# Side-chain edits in a minibinder against a putative phage-associated protein

The surface covered by the binder was a largely helical patch on a putative phage-associated protein from Eubacteriales. Nonpolar side chains lay there among serines, threonines and lysines, next to a loop at the end of the chain.

Target sequence: MAQLLAVAKYLNKLYEEKHHCGMDQMRMHKMMYFSQRESLMISGKPLFNGDFEAWKYGPVLKAVRTEYSRGDMFSGEYGELSEEDAKLLREVFERYDEYDSWKLSTLSHAESSWVKAREGLEPDAPGNKKMSLSAITVDATKEKLRRKGVVFA

The binder, a 92-residue minibinder, met this surface mainly through its second and third helices.

Starting sequence: DDDDDDDDDDDALLSSSSSGGGGGSSAALNRLFRREFKQDLKALSSSEESESEEAKQAIAQKVLRKLDENAENLNYEAVNRFLARIARLLQR

Predicted structure:
Amino acid sequence: MAQLLAVAKYLNKLYEEKHHCGMDQMRMHKMMYFSQRESLMISGKPLFNGDFEAWKYGPVLKAVRTEYSRGDMFSGEYGELSEEDAKLLREVFERYDEYDSWKLSTLSHAESSWVKAREGLEPDAPGNKKMSLSAITVDATKEKLRRKGVVFA
Amino acid sequence: DDDDDDDDDDDALLSSSSSGGGGGSSAALNRLFRREFKQDLKALSSSEESESEEAKQAIAQKVLRKLDENAENLNYEAVNRFLARIARLLQR
Repeated sequence: MAQLLAVAKYLNKLYEEKHHCGMDQMRMHKMMYFSQRESLMISGKPLFNGDFEAWKYGPVLKAVRTEYSRGDMFSGEYGELSEEDAKLLREVFERYDEYDSWKLSTLSHAESSWVKAREGLEPDAPGNKKMSLSAITVDATKEKLRRKGVVFA
Repeated sequence: DDDDDDDDDDDALLSSSSSGGGGGSSAALNRLFRREFKQDLKALSSSEESESEEAKQAIAQKVLRKLDENAENLNYEAVNRFLARIARLLQR
């Protein structure tokens, strides 16, 4: 299992190499969500330890918020990613880098793990209920089936 | 005991494929497939104790595996409703 901030640092590196600027925080949260979902889909295990909260604009990791508030982002020592984890991150990056942050937010709103954690809230209401790993795995199931040609309404 | 239908409210999760192998009908295959989840659904639906996160994760991974193994034969409307039900139960 990779360190949460090692994953974030790697995704930021991929973004800087391609776009020549740092990845914005909104995009980072979504990229990390889709990376976690990808790991659950492929290996049955989470990529990193961390609880997503179901915020208004999509899944949020508190550790990422804290890191983005620092003046020296991603300067820590987080350990190295395995080649398997790095490959997974490159694939997720390639799949979702084409979307802007608002489109990524819209995609995350279709995730049943997010929808269920927002039950009882108005669309604009603040909220921070945790998204369970098992609920995210249901979303991984849907995505795997979609990639195999299953059409969900 | 091939007439024992344990899941009166559940739709068939496998589509009716016309492949004539194995000695079973589409209904029989759906009953066998549903038996894979019967105890899991009962455990998730119990009001007396909620399952641990580890047990919930194991059930979620089983759902992923079994549906993936049968992806070419799924009844997609029923599977969509089934996944919505599973997601609801996993968040109790």

All structures and outcomes described here were computed, and none was measured. A script chose the edits, and each design was built from and compared with the best one so far, called the reference.

## Q61H

Binder Gln61, in helix 2, rested against target Gly44 and Thr137. With histidine in its place, the binder was predicted to underperform the reference. No reliable bound structure emerged, although a rigid ring may have fitted here less well than a flexible amide.

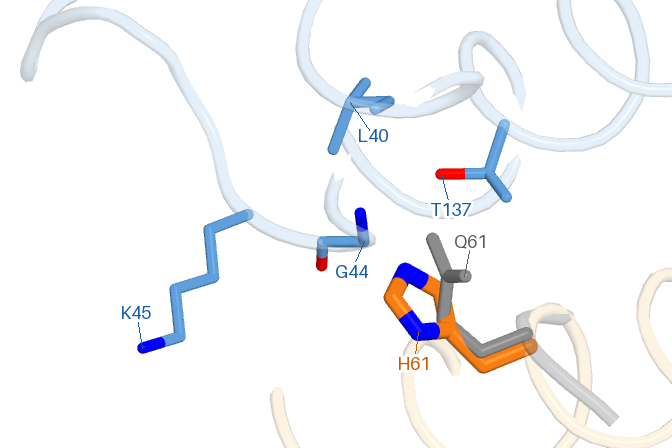
Q61H overlaid on the reference pose near target Leu40, Gly44, Lys45 and Thr137, with the old side chain gray, the new one orange and target residues blue. Dashes in these pictures mark polar contacts in a single prediction; the discussion ignores those that don't recur across predictions.

## L74M and Q91F

Leu74, in a binder loop, touched target Leu145, while Gln91 in helix 3 lay against target Lys116 and Ala135. The prediction for methionine and phenylalanine at these respective positions was reduced binding. The binder's placement became uncertain, and neither edit could be blamed individually.

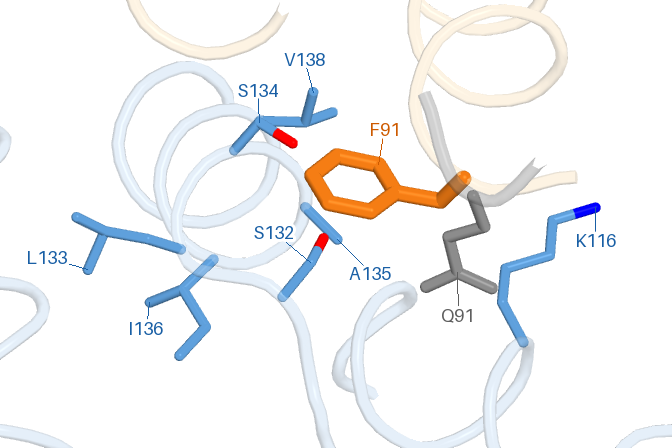
Q91F overlaid on the reference pose near target Lys116, Ala135 and Val138.

## N80D

Binder Asn80, in helix 3, contacted target Phe152. For the N80D variant, binding was expected to be weaker than that of the reference. Its contacts could not be established, but since aspartate is nearly the same size as asparagine, a charge held close to the aromatic ring was a possible cause.

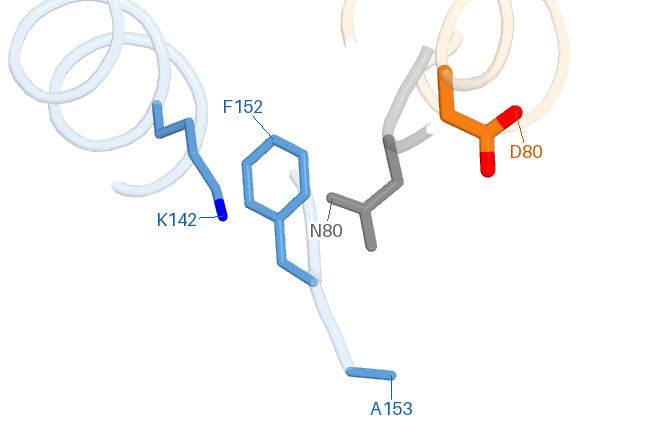
N80D overlaid on the reference pose near target Lys142, Phe152 and Ala153.

## K56T and Y76W

Binder Lys56 in helix 2 grazed target Ser134, and Tyr76 in helix 3 leaned on target Val150. The predicted consequence of changing them to threonine and tryptophan was weakened binding. No dependable complex was obtained. Threonine's modest helix propensity or tryptophan's bulk could have contributed.

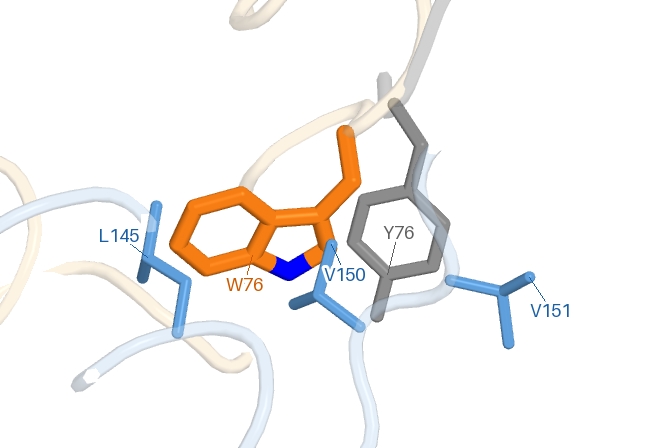
Y76W overlaid on the reference pose near target Leu145, Val150 and Val151.

## K56L and Q57L

Leucine replaced both the peripheral Lys56 and its helix 2 neighbour Gln57, which touched target Leu133 and hydrogen-bonded to target Thr137 and the Ser134 backbone. Engineered into the reference, the pair was predicted to loosen binding. The bound arrangement was unresolved, but leucine cannot make those hydrogen bonds, and their loss may have mattered.

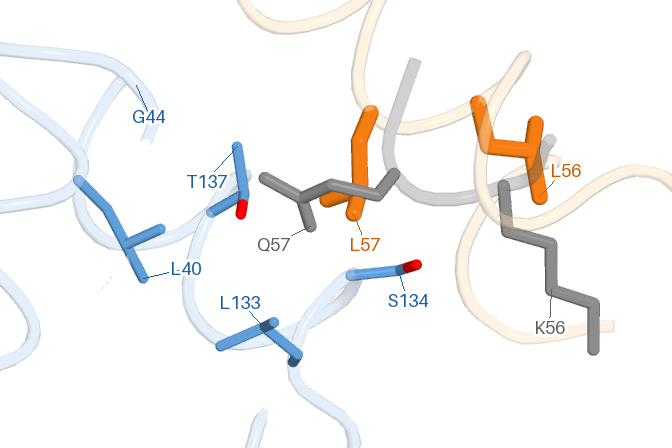
K56L and Q57L with target Leu133, Ser134 and Thr137.

## A87L

Binder Ala87, in helix 3, made only glancing contact with target Ser112, Lys116 and Val138. With leucine in place, the binder was predicted to outperform the reference by a wide margin. Leu87 packed against target Val138, Thr141 and Phe152, probably covering nonpolar surface that alanine was too small to bury.

The binder also shifted. Its Glu53 gained a hydrogen bond to target Ser134, its Gln57 packed against that serine, and its Tyr76 reached target Leu145. Binder Ala60, Gln61 and Leu64 lost their packing against target Ser134, Thr137 and Met41, respectively. This design replaced the starting sequence as the reference.

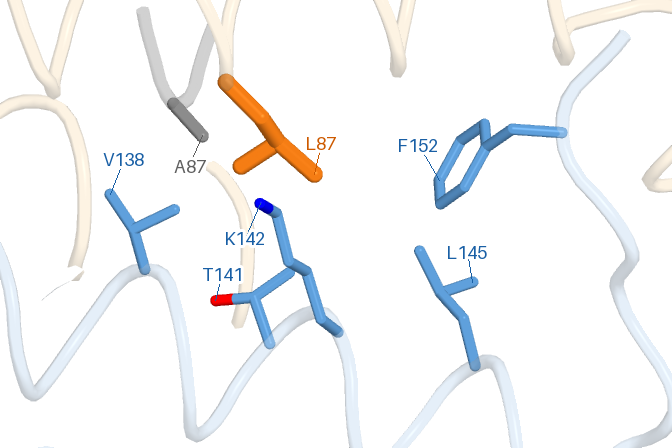
A87L with target Val138, Thr141 and Phe152, the old binder overlaid on the new pose.

## Q61H on the A87L background

In the shifted complex, binder Gln61 hydrogen-bonded to the backbone of target Gly44. Histidine was examined again, and the prediction was greatly reduced binding. The variant had no well-defined placement, perhaps because the ring could not reproduce the amide's hydrogen-bond geometry.

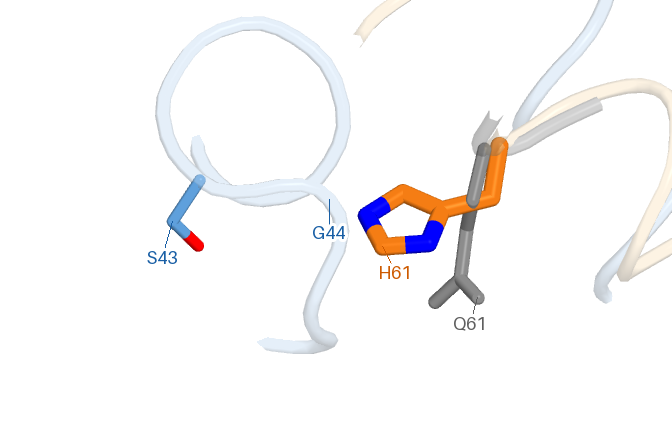
Q61H beside target Ser43 and Gly44.

## K56P and R92K

Binder Lys56 and the terminal Arg92 only brushed target Ser134 and Lys116, respectively. For the variant with K56P and R92K, binding was expected to be far weaker than that of the reference. No credible pose was found, and such marginal contacts explained little. Proline may have disrupted helix 2, although its effect was not isolated.

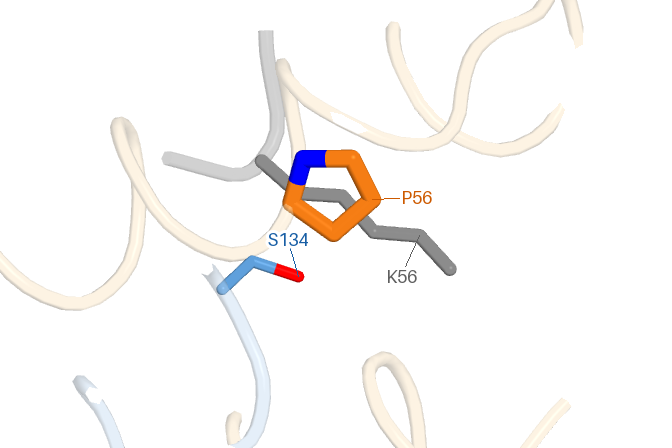
K56P overlaid on the reference pose beside target Ser134.

## L64M

Binder Leu64, in helix 2, sat against target Thr141 and Lys144. The computed consequence of L64M was severely weakened binding. New contacts could not be assigned. Because methionine is also nonpolar, the result suggested that leucine's compact, branched shape mattered.

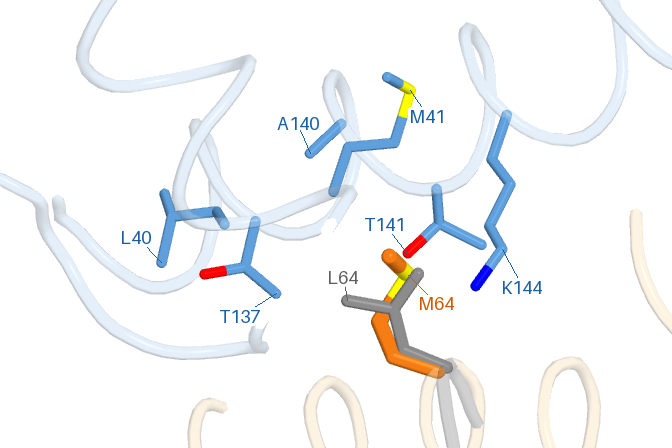
L64M with target Met41, Thr141 and Lys144.

## E53Y and Q91A

Binder Glu53, in helix 2, hydrogen-bonded to target Ser134 and the backbone of Leu133 and Ser134. Binder Gln91 hydrogen-bonded to target Ser112 and the Ala135 backbone, and packed against Ser112 and Val138. Introduced together, E53Y and Q91A were predicted to loosen binding greatly. The complex was poorly defined. Lost packing at position 91 or added bulk at position 53 might have been responsible.

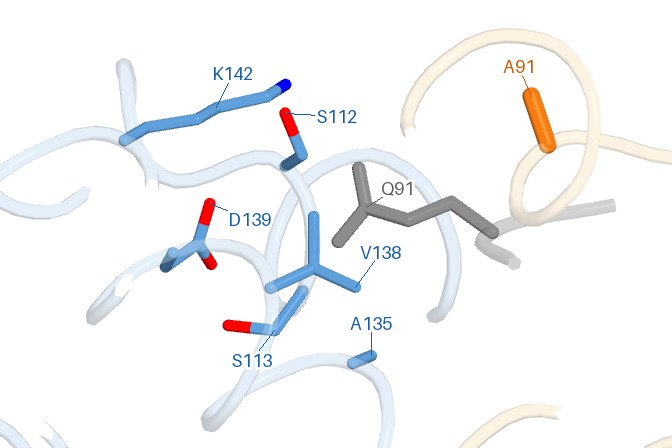
Q91A overlaid on the reference pose near target Ser112, Ala135 and Val138.

## E53D and D68A

This design shortened the hydrogen-bonding Glu53 of the binder to aspartate and replaced Asp68, its helix 2 salt-bridge partner for target Lys144, with alanine. With both in place, the binder was predicted to roughly match the reference, which was retained.

The binder sat differently, its Asp53 making no persistent contact and its Ala68 just reaching target Ser112, Lys116 and Val138. The original polar contacts may have been dispensable, or the new arrangement may have compensated for them.

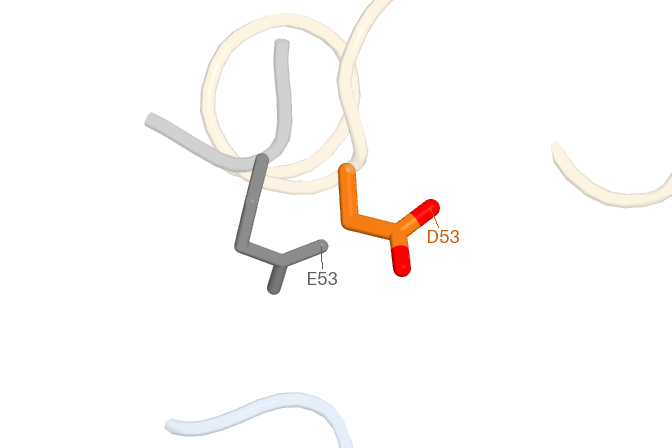
E53D, the old binder overlaid on the new pose, with no target residue near enough to draw.

## L87R

Arginine replaced binder Leu87, which had covered target Val138, Thr141 and Phe152. The prediction was sharply reduced binding. The binder took up another position, with Arg87 against target Met41 and Lys144, presumably because the largely nonpolar site accommodated a charge poorly.

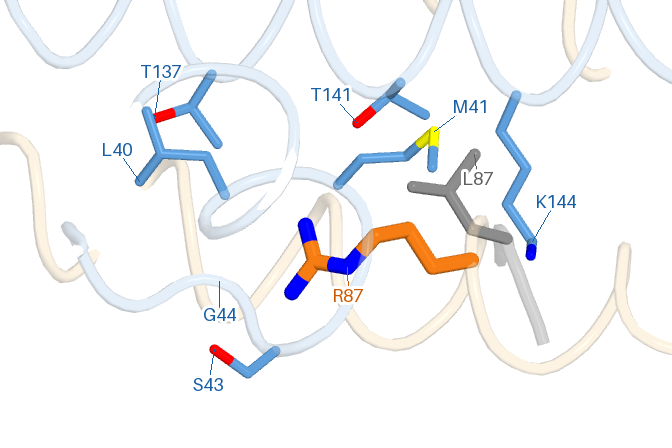
L87R with target Met41, Thr141 and Lys144, the old binder overlaid on the new pose.

## L64Y and Y76D

Binder Leu64 contacted target Thr141 and Lys144, while binder Tyr76 lay across target Leu145, Lys148 and Val150. For the variant with L64Y and Y76D, much weaker binding was expected. In a rearranged complex, Tyr64 met target Val138, Lys142 and Phe152, and Asp76 had no lasting partner. Crowding at position 64, lost aromatic packing at position 76, or both could have accounted for this.

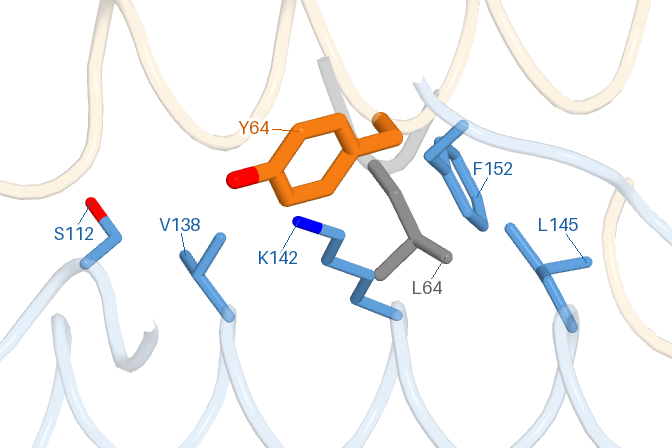
L64Y with target Val138, Lys142 and Phe152, the old binder overlaid on the new pose.

## Q61R

Binder Gln61, hydrogen-bonded to the target Gly44 backbone, was changed to arginine. The predicted consequence was greatly weakened binding, with no clear bound geometry. Together with the histidine designs, this suggested that the site needed glutamine's size and shape as well as a hydrogen-bonding group.

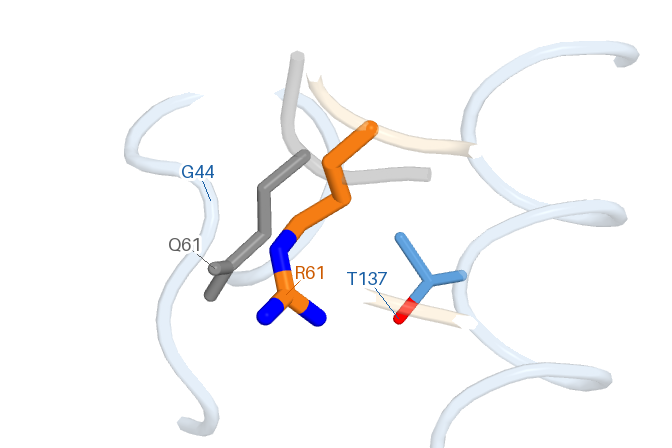
Q61R overlaid on the reference pose near target Gly44 and Thr137.

## N80E and Q91M

Binder Asn80 touched target Phe152 and hydrogen-bonded to the Val151 backbone, while binder Gln91 engaged target Ser112, Ala135 and Val138. Engineered into the reference, N80E and Q91M were predicted to tighten binding, and both were kept.

The hydrogen bonds at both positions disappeared. Glu80 stayed against target Phe152, Met91 packed against target Ser112, Lys116, Ala135 and Val138, and binder Leu87 gained contact with target Lys142. Methionine may have suited this partly nonpolar site, and glutamate may have held its charge farther from the ring than aspartate could. Neither edit was tested alone.

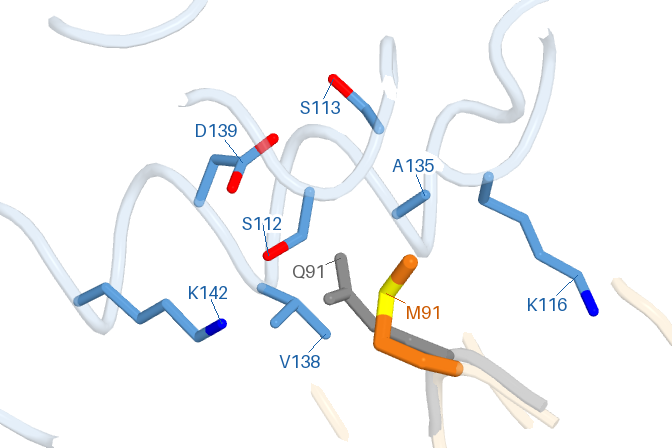
Q91M with target Ser112, Lys116, Ala135 and Val138.

## The design carrying N80E, A87L and Q91M

The best design overall had a well-defined modelled interface and was predicted to bind far better than the starting one.

Final sequence: DDDDDDDDDDDALLSSSSSGGGGGSSAALNRLFRREFKQDLKALSSSEESESEEAKQAIAQKVLRKLDENAENLNYEAVERFLARILRLLMR

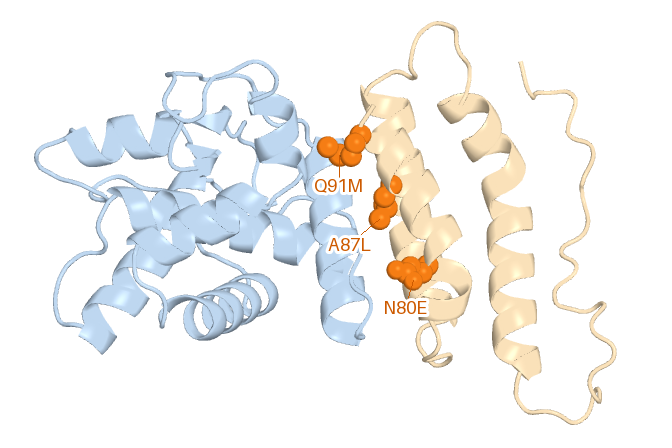
The final complex, with the target pale blue, the binder pale orange and the side chains changed by N80E, A87L and Q91M as orange spheres.

The predictions favored a nonpolar core over target Val138, Thr141, Leu145 and Phe152. The clearest evidence was for leucine at binder position 87, which far surpassed alanine and arginine, and at position 64, where even methionine fared badly. Binder Leu67, Leu83 and Leu90 extended this core but were never varied. Tyrosine at position 76, glutamate at 80 and methionine at 91 were supported only by paired edits.

Along helix 2, the predictions favored glutamine at position 61, facing the target Gly44 backbone, and less certainly at 57, facing target Ser134 and Thr137. Binder Glu53 and Asp68 appeared more replaceable. The changes to avoid, by these predictions, were arginine in the core, histidine or arginine at 61, aspartate at 80 and probably proline within helix 2.